Interviewer: How does a nanobody grip a helical surface where leucine, valine and alanine lie among charged lysines and glutamates? That is the problem at this site on the UPF0358 protein LMOf2365_1087, from Listeria monocytogenes serotype 4b.

The target is: MANKKIDHREEAVELLKQDAKRILQLIKVQMDNLTLPQCPAYEEVLDTQMYGLSREINFATRLGLIEPEEGKKLMSTLEKELSTLHELSMSKK

The starting nanobody is: QLQLVESGGGLVQAGGSMRLSCAASRNVSDDSMGWHRQAPGKQRELVAKIFIEITIYADSVKGRFTISRDNTKNTVYLQMNSLKVEDTAVYYCAAKENSRSDPYWGQGTQVTVSS

Predicted starting complex, target first:
Amino acid sequence: MANKKIDHREEAVELLKQDAKRILQLIKVQMDNLTLPQCPAYEEVLDTQMYGLSREINFATRLGLIEPEEGKKLMSTLEKELSTLHELSMSKK
Amino acid sequence: QLQLVESGGGLVQAGGSMRLSCAASRNVSDDSMGWHRQAPGKQRELVAKIFIEITIYADSVKGRFTISRDNTKNTVYLQMNSLKVEDTAVYYCAAKENSRSDPYWGQGTQVTVSS
Repeated sequence: MANKKIDHREEAVELLKQDAKRILQLIKVQMDNLTLPQCPAYEEVLDTQMYGLSREINFATRLGLIEPEEGKKLMSTLEKELSTLHELSMSKK
Repeated sequence: QLQLVESGGGLVQAGGSMRLSCAASRNVSDDSMGWHRQAPGKQRELVAKIFIEITIYADSVKGRFTISRDNTKNTVYLQMNSLKVEDTAVYYCAAKENSRSDPYWGQGTQVTVSS
């Protein structure tokens, strides 16, 4: 159990990192371009990616590959960054 | 670019403790950070890595080593407890911006555990 769980855990964490990092990069690109018109498709892409990540985290948690608190922290970190982007976007009115 | 500077290495008796630090030249809260080590005549091996609060440890160090970070100081730590002679190695800090980027490496810090 421990060896198999450890092998799959590293793989699961790598996949979650790829998707989480893509979302962080999309958020940062949008933050760097606040003086440009905000594209509604960008918000939908971010929302879709966040939902997808939440389902991947749920799956990995159900398999015991990550702890529930790790999943909560990963999501809350991205949600905080997304909230910061939304505040900055609204403040440029 | 990103620069990584390790510190905290040295000589310690078996059973002792030591804390390594890795200072980054920019914010690394979004990066995958880790520690690797290379003993003489051996391949460099992963010791621990951290992304956000998700951690991975090599089996040989589980329960003895703890990776952590302080994002306000752009610093990653490796707390090493119950040190053994086989933990003797050069310890390298590593950072990866994403899965497709080349890793950044520090210069390494020597840890020597005497019996």

Designer: Every structure and outcome here reflects how a prediction model sees the interface, and none is a laboratory measurement. Numbering is sequential along each chain, not by an antibody scheme. Each trial is compared with the baseline, the best design so far. The starting design has no reliable placement on the target.

Interviewer: What does the binder substitution D30F, in CDR1, do?

Designer: The predicted effect is strongly positive. The binder now takes a definite position, with its F30 against target L24, T77 and E81. An aromatic ring can probably cover the leucine and nearby side-chain carbons, whereas aspartate brings a negative charge toward the glutamate. F30 enters the baseline.

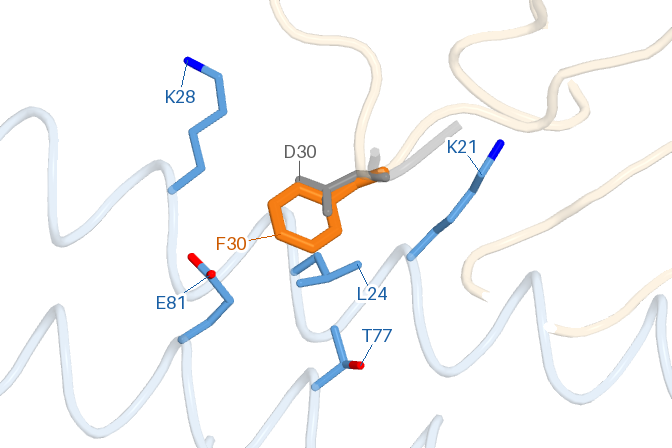
D30F is shown with target K21, L24, K28, T77 and E81, with the old side chain gray, the new one orange and target residues blue. Only one of the repeated predictions is pictured each time, with dashes for its possible hydrogen bonds; only those that persist from model to model count as bonds in the text.

Interviewer: What about I56Y, in CDR2?

Designer: Its predicted effect is strongly negative. Binder I56 rests against target E10, but with tyrosine the binder cannot be placed reliably. The ring may be too bulky, and I56 stays.

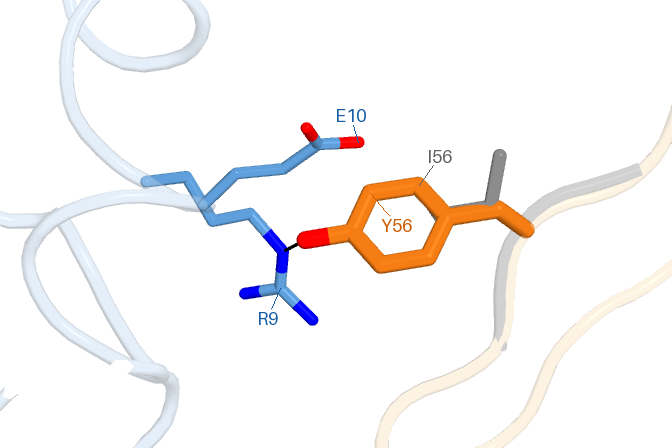
I56Y is shown with target R9 and E10, the old binder laid onto the new pose.

Interviewer: And I56K?

Designer: Again the prediction is strongly negative. Lysine could in principle pair with target E10, yet the docking becomes uncertain. This suggests that the isoleucine contact uses the glutamate's carbon stretch more than its charge.

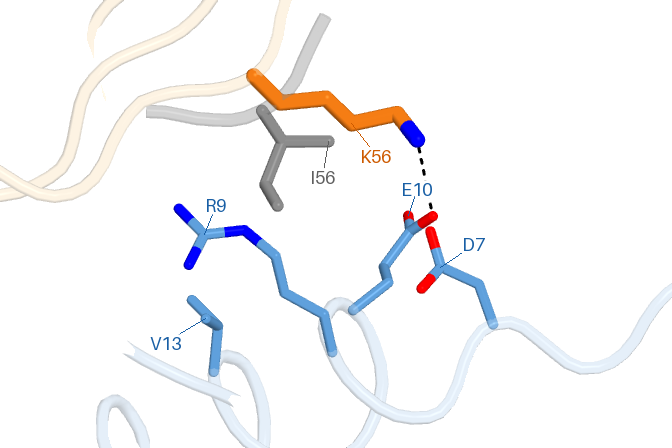
I56K is shown with target D7, R9, E10 and V13.

Interviewer: How does I52V, also in CDR2, fare?

Designer: It has a negative predicted effect. Binder I52 reaches target L74 and T77, while the shorter valine keeps only L74. Elsewhere, binder F30 gains target L78, binder F51 trades target K21 for L74, and binder S99 hydrogen-bonds to target E14. These gains apparently fail to repay the lost reach, so I52 remains.

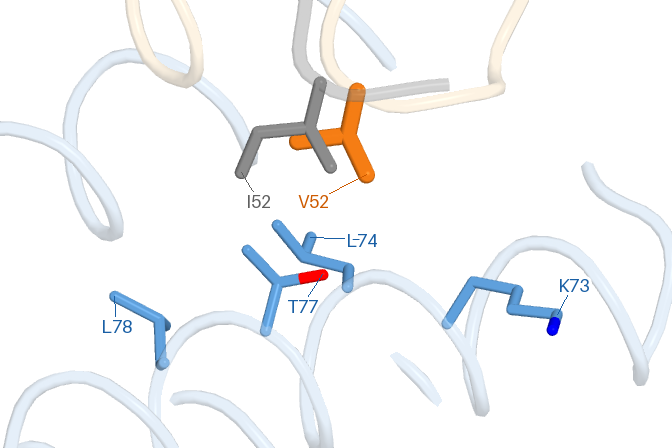
I52V is shown with target K73, L74, T77 and L78.

Interviewer: What happens with I56H?

Designer: A large negative effect is predicted. The contact with target E10 gives way to an unsettled placement. Histidine, lysine and tyrosine all do poorly, which suggests a preference for a compact aliphatic side chain here.

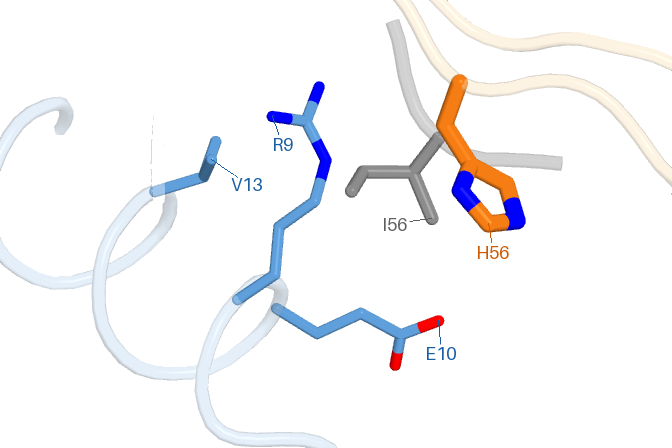
I56H is shown with target R9, E10 and V13.

Interviewer: And I54L, in the same loop?

Designer: The predicted effect is positive, and L54 is carried forward. Both isomers lie against target V13 and E70, so the contacts do not explain the gain. Moving the branch away from the backbone may improve the fit.

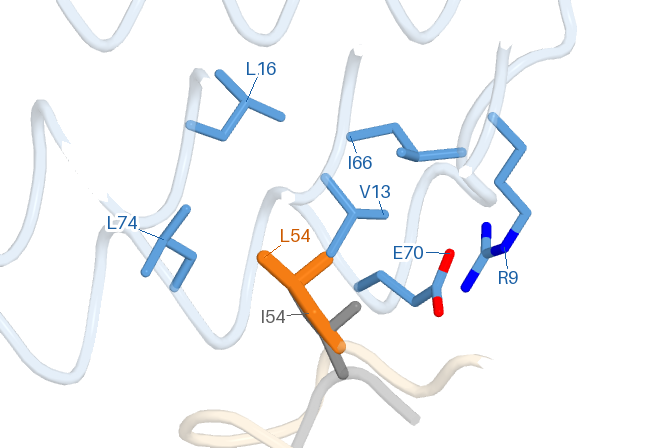
I54L is shown with target R9, V13, L16, I66, E70 and L74.

Interviewer: What does F51L do in CDR2?

Designer: That is strongly negative in the prediction. Binder F51 lies across target K17, A20 and K21, and leucine leaves no dependable arrangement. A broad, flat ring probably covers the small alanine and the flanking lysine stems better.

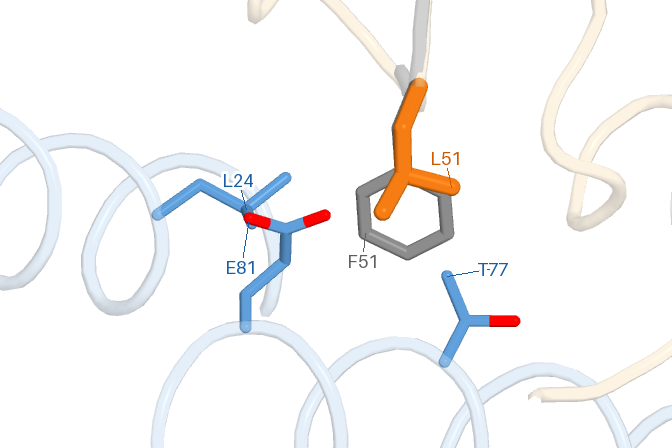
F51L is shown with target L24, T77 and E81, the old binder laid onto the new pose.

Interviewer: How about L54N?

Designer: The predicted effect is large and negative. Leucine contacts target V13 and E70, but with asparagine the binder's position is uncertain. The two are similar in size, so the likely cost is putting a polar amide against valine.

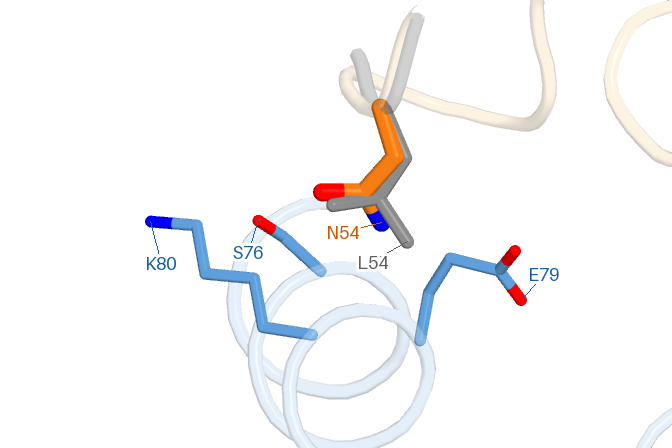
L54N is shown with target S76, E79 and K80, the old binder laid onto the new pose.

Interviewer: And F51Y?

Designer: It comes out negative. Tyrosine keeps target K17 and K21 but loses A20, perhaps because its hydroxyl shifts the ring. Binder I56 trades target R9 for E14, and target K4 gains a salt bridge with binder D59 but also sits near the like charge of binder K62. The baseline keeps F51.

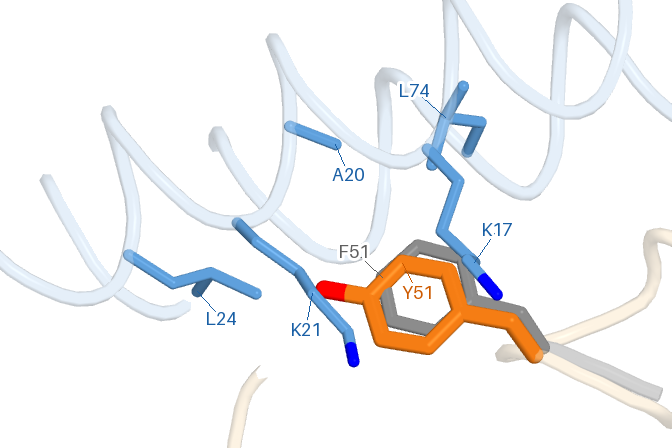
F51Y is shown with target K17, A20, K21, L24 and L74.

Interviewer: What comes of I56V?

Designer: The predicted effect is negative. In this baseline, binder I56 touches target R9, E10 and V13, and valine loses R9. Binder K62 gains a salt bridge to target D7, and binder N98 meets target K21 and hydrogen-bonds to its backbone. Valine seems to offer suitable chemistry with less reach, and I56 stays.

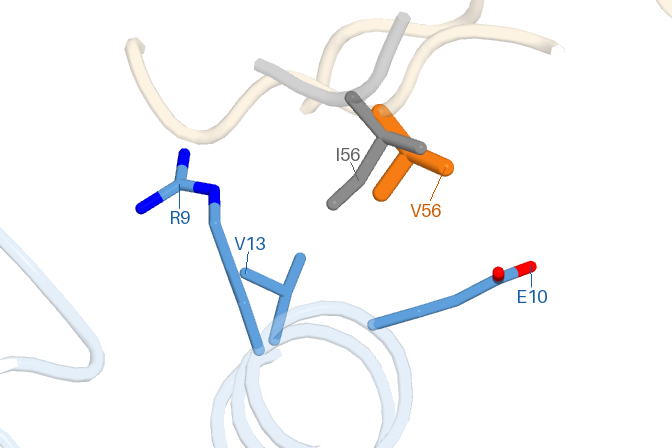
I56V is shown with target R9, E10 and V13.

Interviewer: What about D31Y, in CDR1?

Designer: Strongly negative, the prediction says. Binder D31 only grazes target K21, yet tyrosine leaves the complex without a trustworthy pose. So light a contact hardly explains this, though a large ring might disturb the loop.

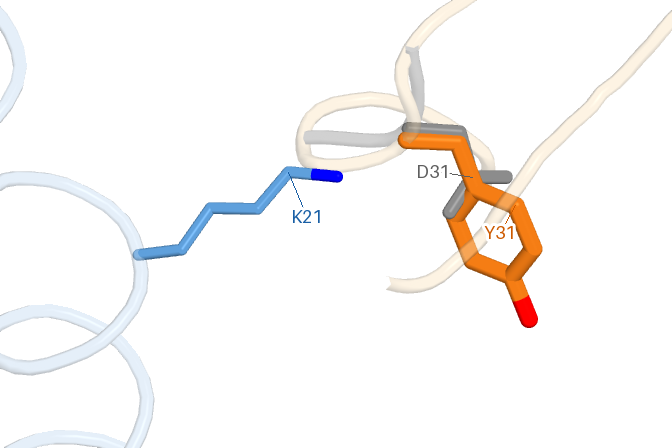
D31Y is shown with target K21.

Interviewer: And E53G, in CDR2?

Designer: Here the predicted effect is positive, and G53 joins the baseline. The glutamate leans on target K73 without a salt bridge, while glycine just brushes target E70 and K73. Removing an acid near target E70, or freeing the backbone between binder I52 and L54, may outweigh the lost contact.

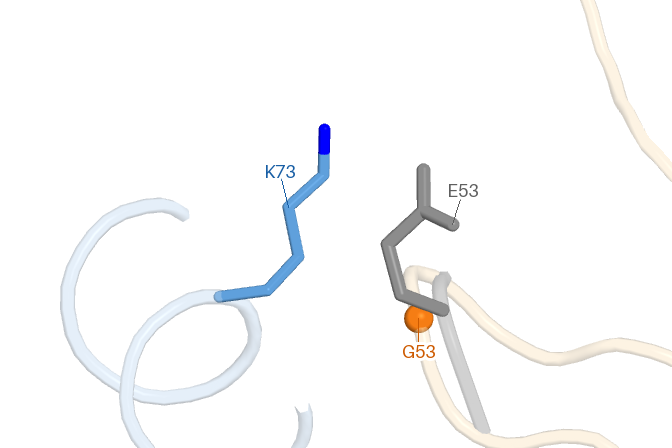
E53G is shown with target K73.

Interviewer: What do S29R in CDR1 and K96E in CDR3 do together?

Designer: Their predicted effect is positive, and both are kept. Binder S29 has no stable partner, whereas R29 forms a salt bridge with target E81. Binder K96 hydrogen-bonds through its backbone to target K21, whereas E96 forms a salt bridge with target K17. Binder S32 and E97 lose hydrogen bonds to target K21. Both new charges complement the surface, but neither can be credited alone.

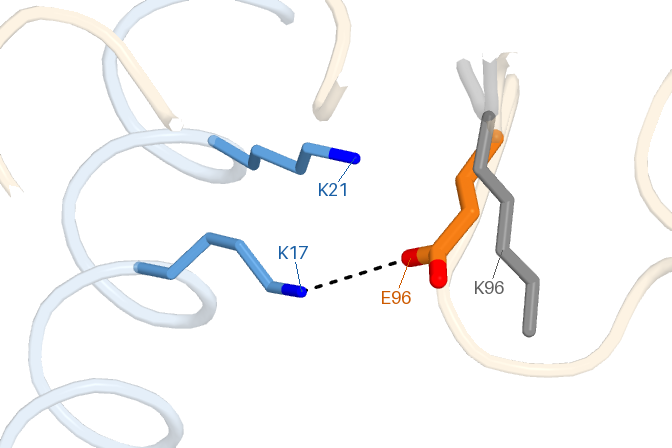
K96E is shown with target K17 and K21.

Interviewer: What does F30D do in this baseline?

Designer: The reversal has a negative predicted effect. Aspartate still meets target L24 and E81, but loses T77 and puts like charges together at E81, which probably accounts for the cost. Binder F51 gains target L24 and L74, and binder I56 gains target E14. A pose now survives without F30, but the ring is still favored and stays.

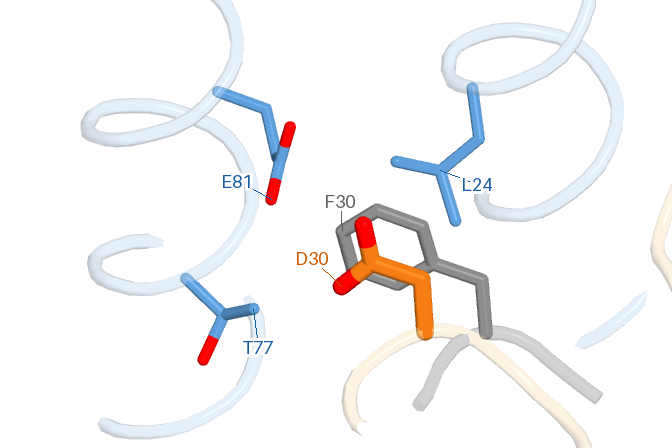
F30D is shown with target L24, T77 and E81.

Interviewer: And F30D together with S32T, both in CDR1?

Designer: The pair is also predicted to be negative. Binder D30 keeps target L24 and forms a salt bridge with K28, but loses the ring's packing against T77 and E81 and sits near the latter's charge. At binder position 32, the hydrogen bond moves from target K17 to K21. Binder R29 gives up its salt bridge to lie against target T77, near positive K80. Binder L54 loses target E70, while binder F51 gains target L24. The new contacts apparently do not cover the losses.

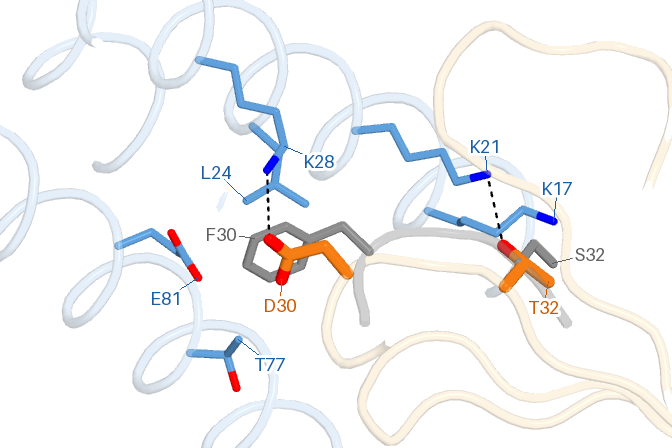
F30D and S32T are shown with target K17, K21, L24, K28, T77 and E81.

Interviewer: How does E96Q fare?

Designer: The predicted effect is about neutral, so E96 stays. Glutamine loses the salt bridge to target K17 and only skims K21, while the backbones of binder F30 and E97 gain hydrogen bonds to target K21. That bridge looks dispensable. The earlier paired gain may owe more to binder R29, or to removing a lysine near the target's lysines.

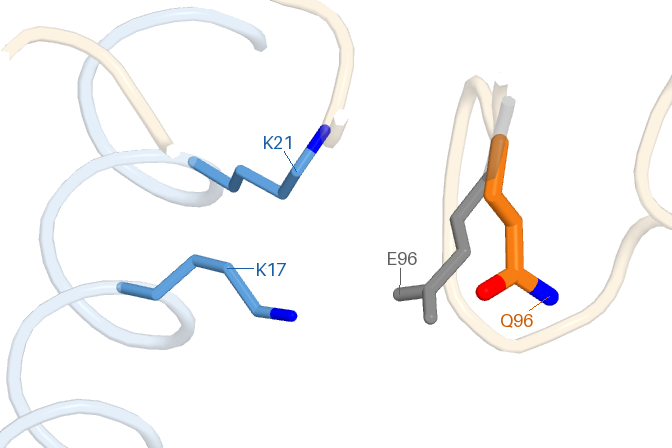
E96Q is shown with target K17 and K21.

Interviewer: What about S32T alone?

Designer: It is essentially neutral in the prediction. Threonine keeps serine's hydrogen bond to target K17, though not its packing. Binder T55 gains hydrogen bonds to target R9 and E70, while binder L54 loses target E70. These shifts may cancel, and S32 remains.

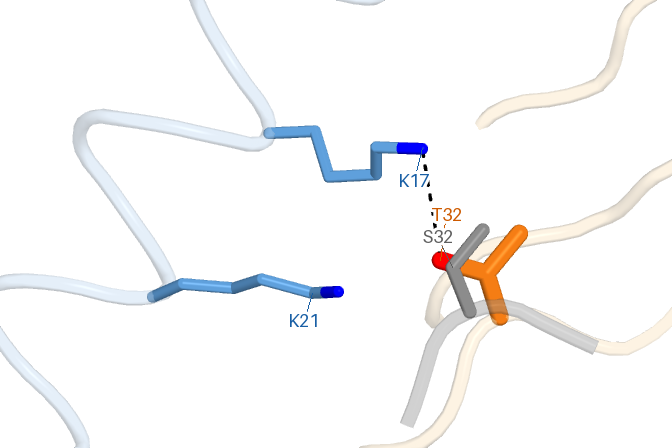
S32T is shown with target K17 and K21.

Interviewer: And L54D?

Designer: The predicted effect is strongly negative. The binder adopts a different pose, in which its residue 54 leaves target V13 and E70 to touch L24 and form a salt bridge with K28. An acid probably suits neither the valine nor the glutamate, consistent with the poor result for polar asparagine.

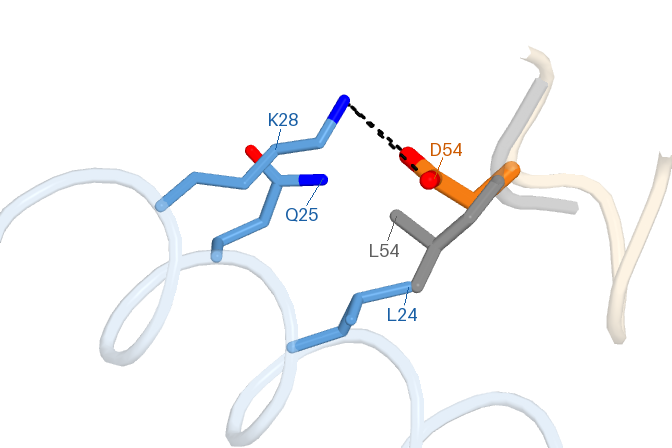
L54D is shown with target L24, Q25 and K28, the old binder laid onto the new pose.

Interviewer: What happens with S32T and I56V together?

Designer: Their predicted effect is roughly neutral, and the baseline stands. Binder T32 hydrogen-bonds to target K21 in place of K17, and binder V56 keeps isoleucine's contacts with target E10 and V13. Valine may cost less than before because isoleucine no longer reaches target R9 in this baseline, although the pairing leaves that uncertain.

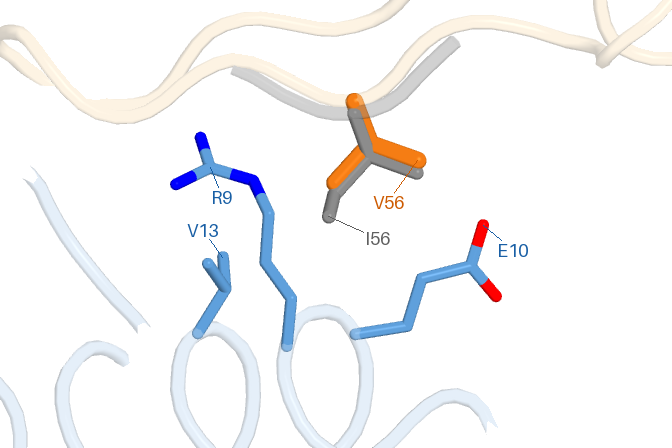
I56V is shown with target R9, E10 and V13.

Interviewer: Which design is best overall?

Designer: The one carrying S29R, D30F, E53G, I54L and K96E. Its modelled interface is confident, and the predicted effect relative to the start is strongly positive.

Its sequence is: QLQLVESGGGLVQAGGSMRLSCAASRNVRFDSMGWHRQAPGKQRELVAKIFIGLTIYADSVKGRFTISRDNTKNTVYLQMNSLKVEDTAVYYCAAEENSRSDPYWGQGTQVTVSS

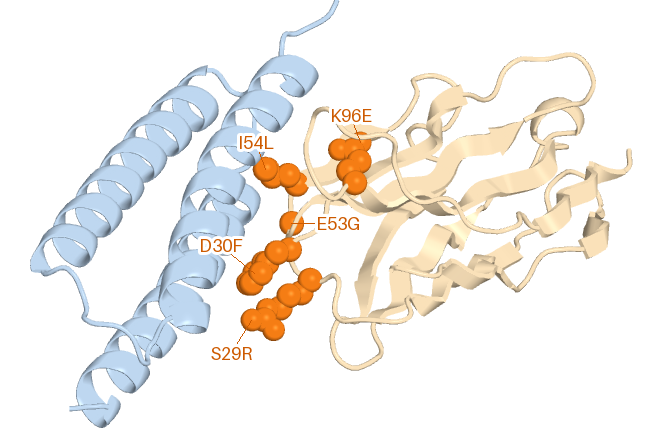
The whole final complex is shown with the target pale blue, the binder pale orange and the side chains that differ from the start as orange spheres.

Interviewer: So what does this target want from a binder?

Designer: The predictions favor closely fitted nonpolar side chains from CDR1 and CDR2. They favor phenylalanine at binder position 30, over target L24, T77 and E81, and at binder position 51, across target K17, A20 and K21. Aliphatic residues complete the patch: binder I52 against target K73, L74 and T77, binder L54 against target V13 and E70, and binder I56 against target E10 and V13. Glycine is preferred to glutamate at binder position 53.

Around that patch, binder R29, K49 and E96 pair with target E81, E14 and K17, respectively. The polar positions allow some freedom, since glutamine serves about as well at binder position 96, as does threonine at 32. In the binder, the predictions disfavor aspartate at 30, tyrosine at 31, leucine or tyrosine at 51, a shorter chain at 52, polar residues at 54, and rings or lysine at 56. Even beside charged target residues, they tend to reward a snug hydrophobic fit over an extra salt bridge.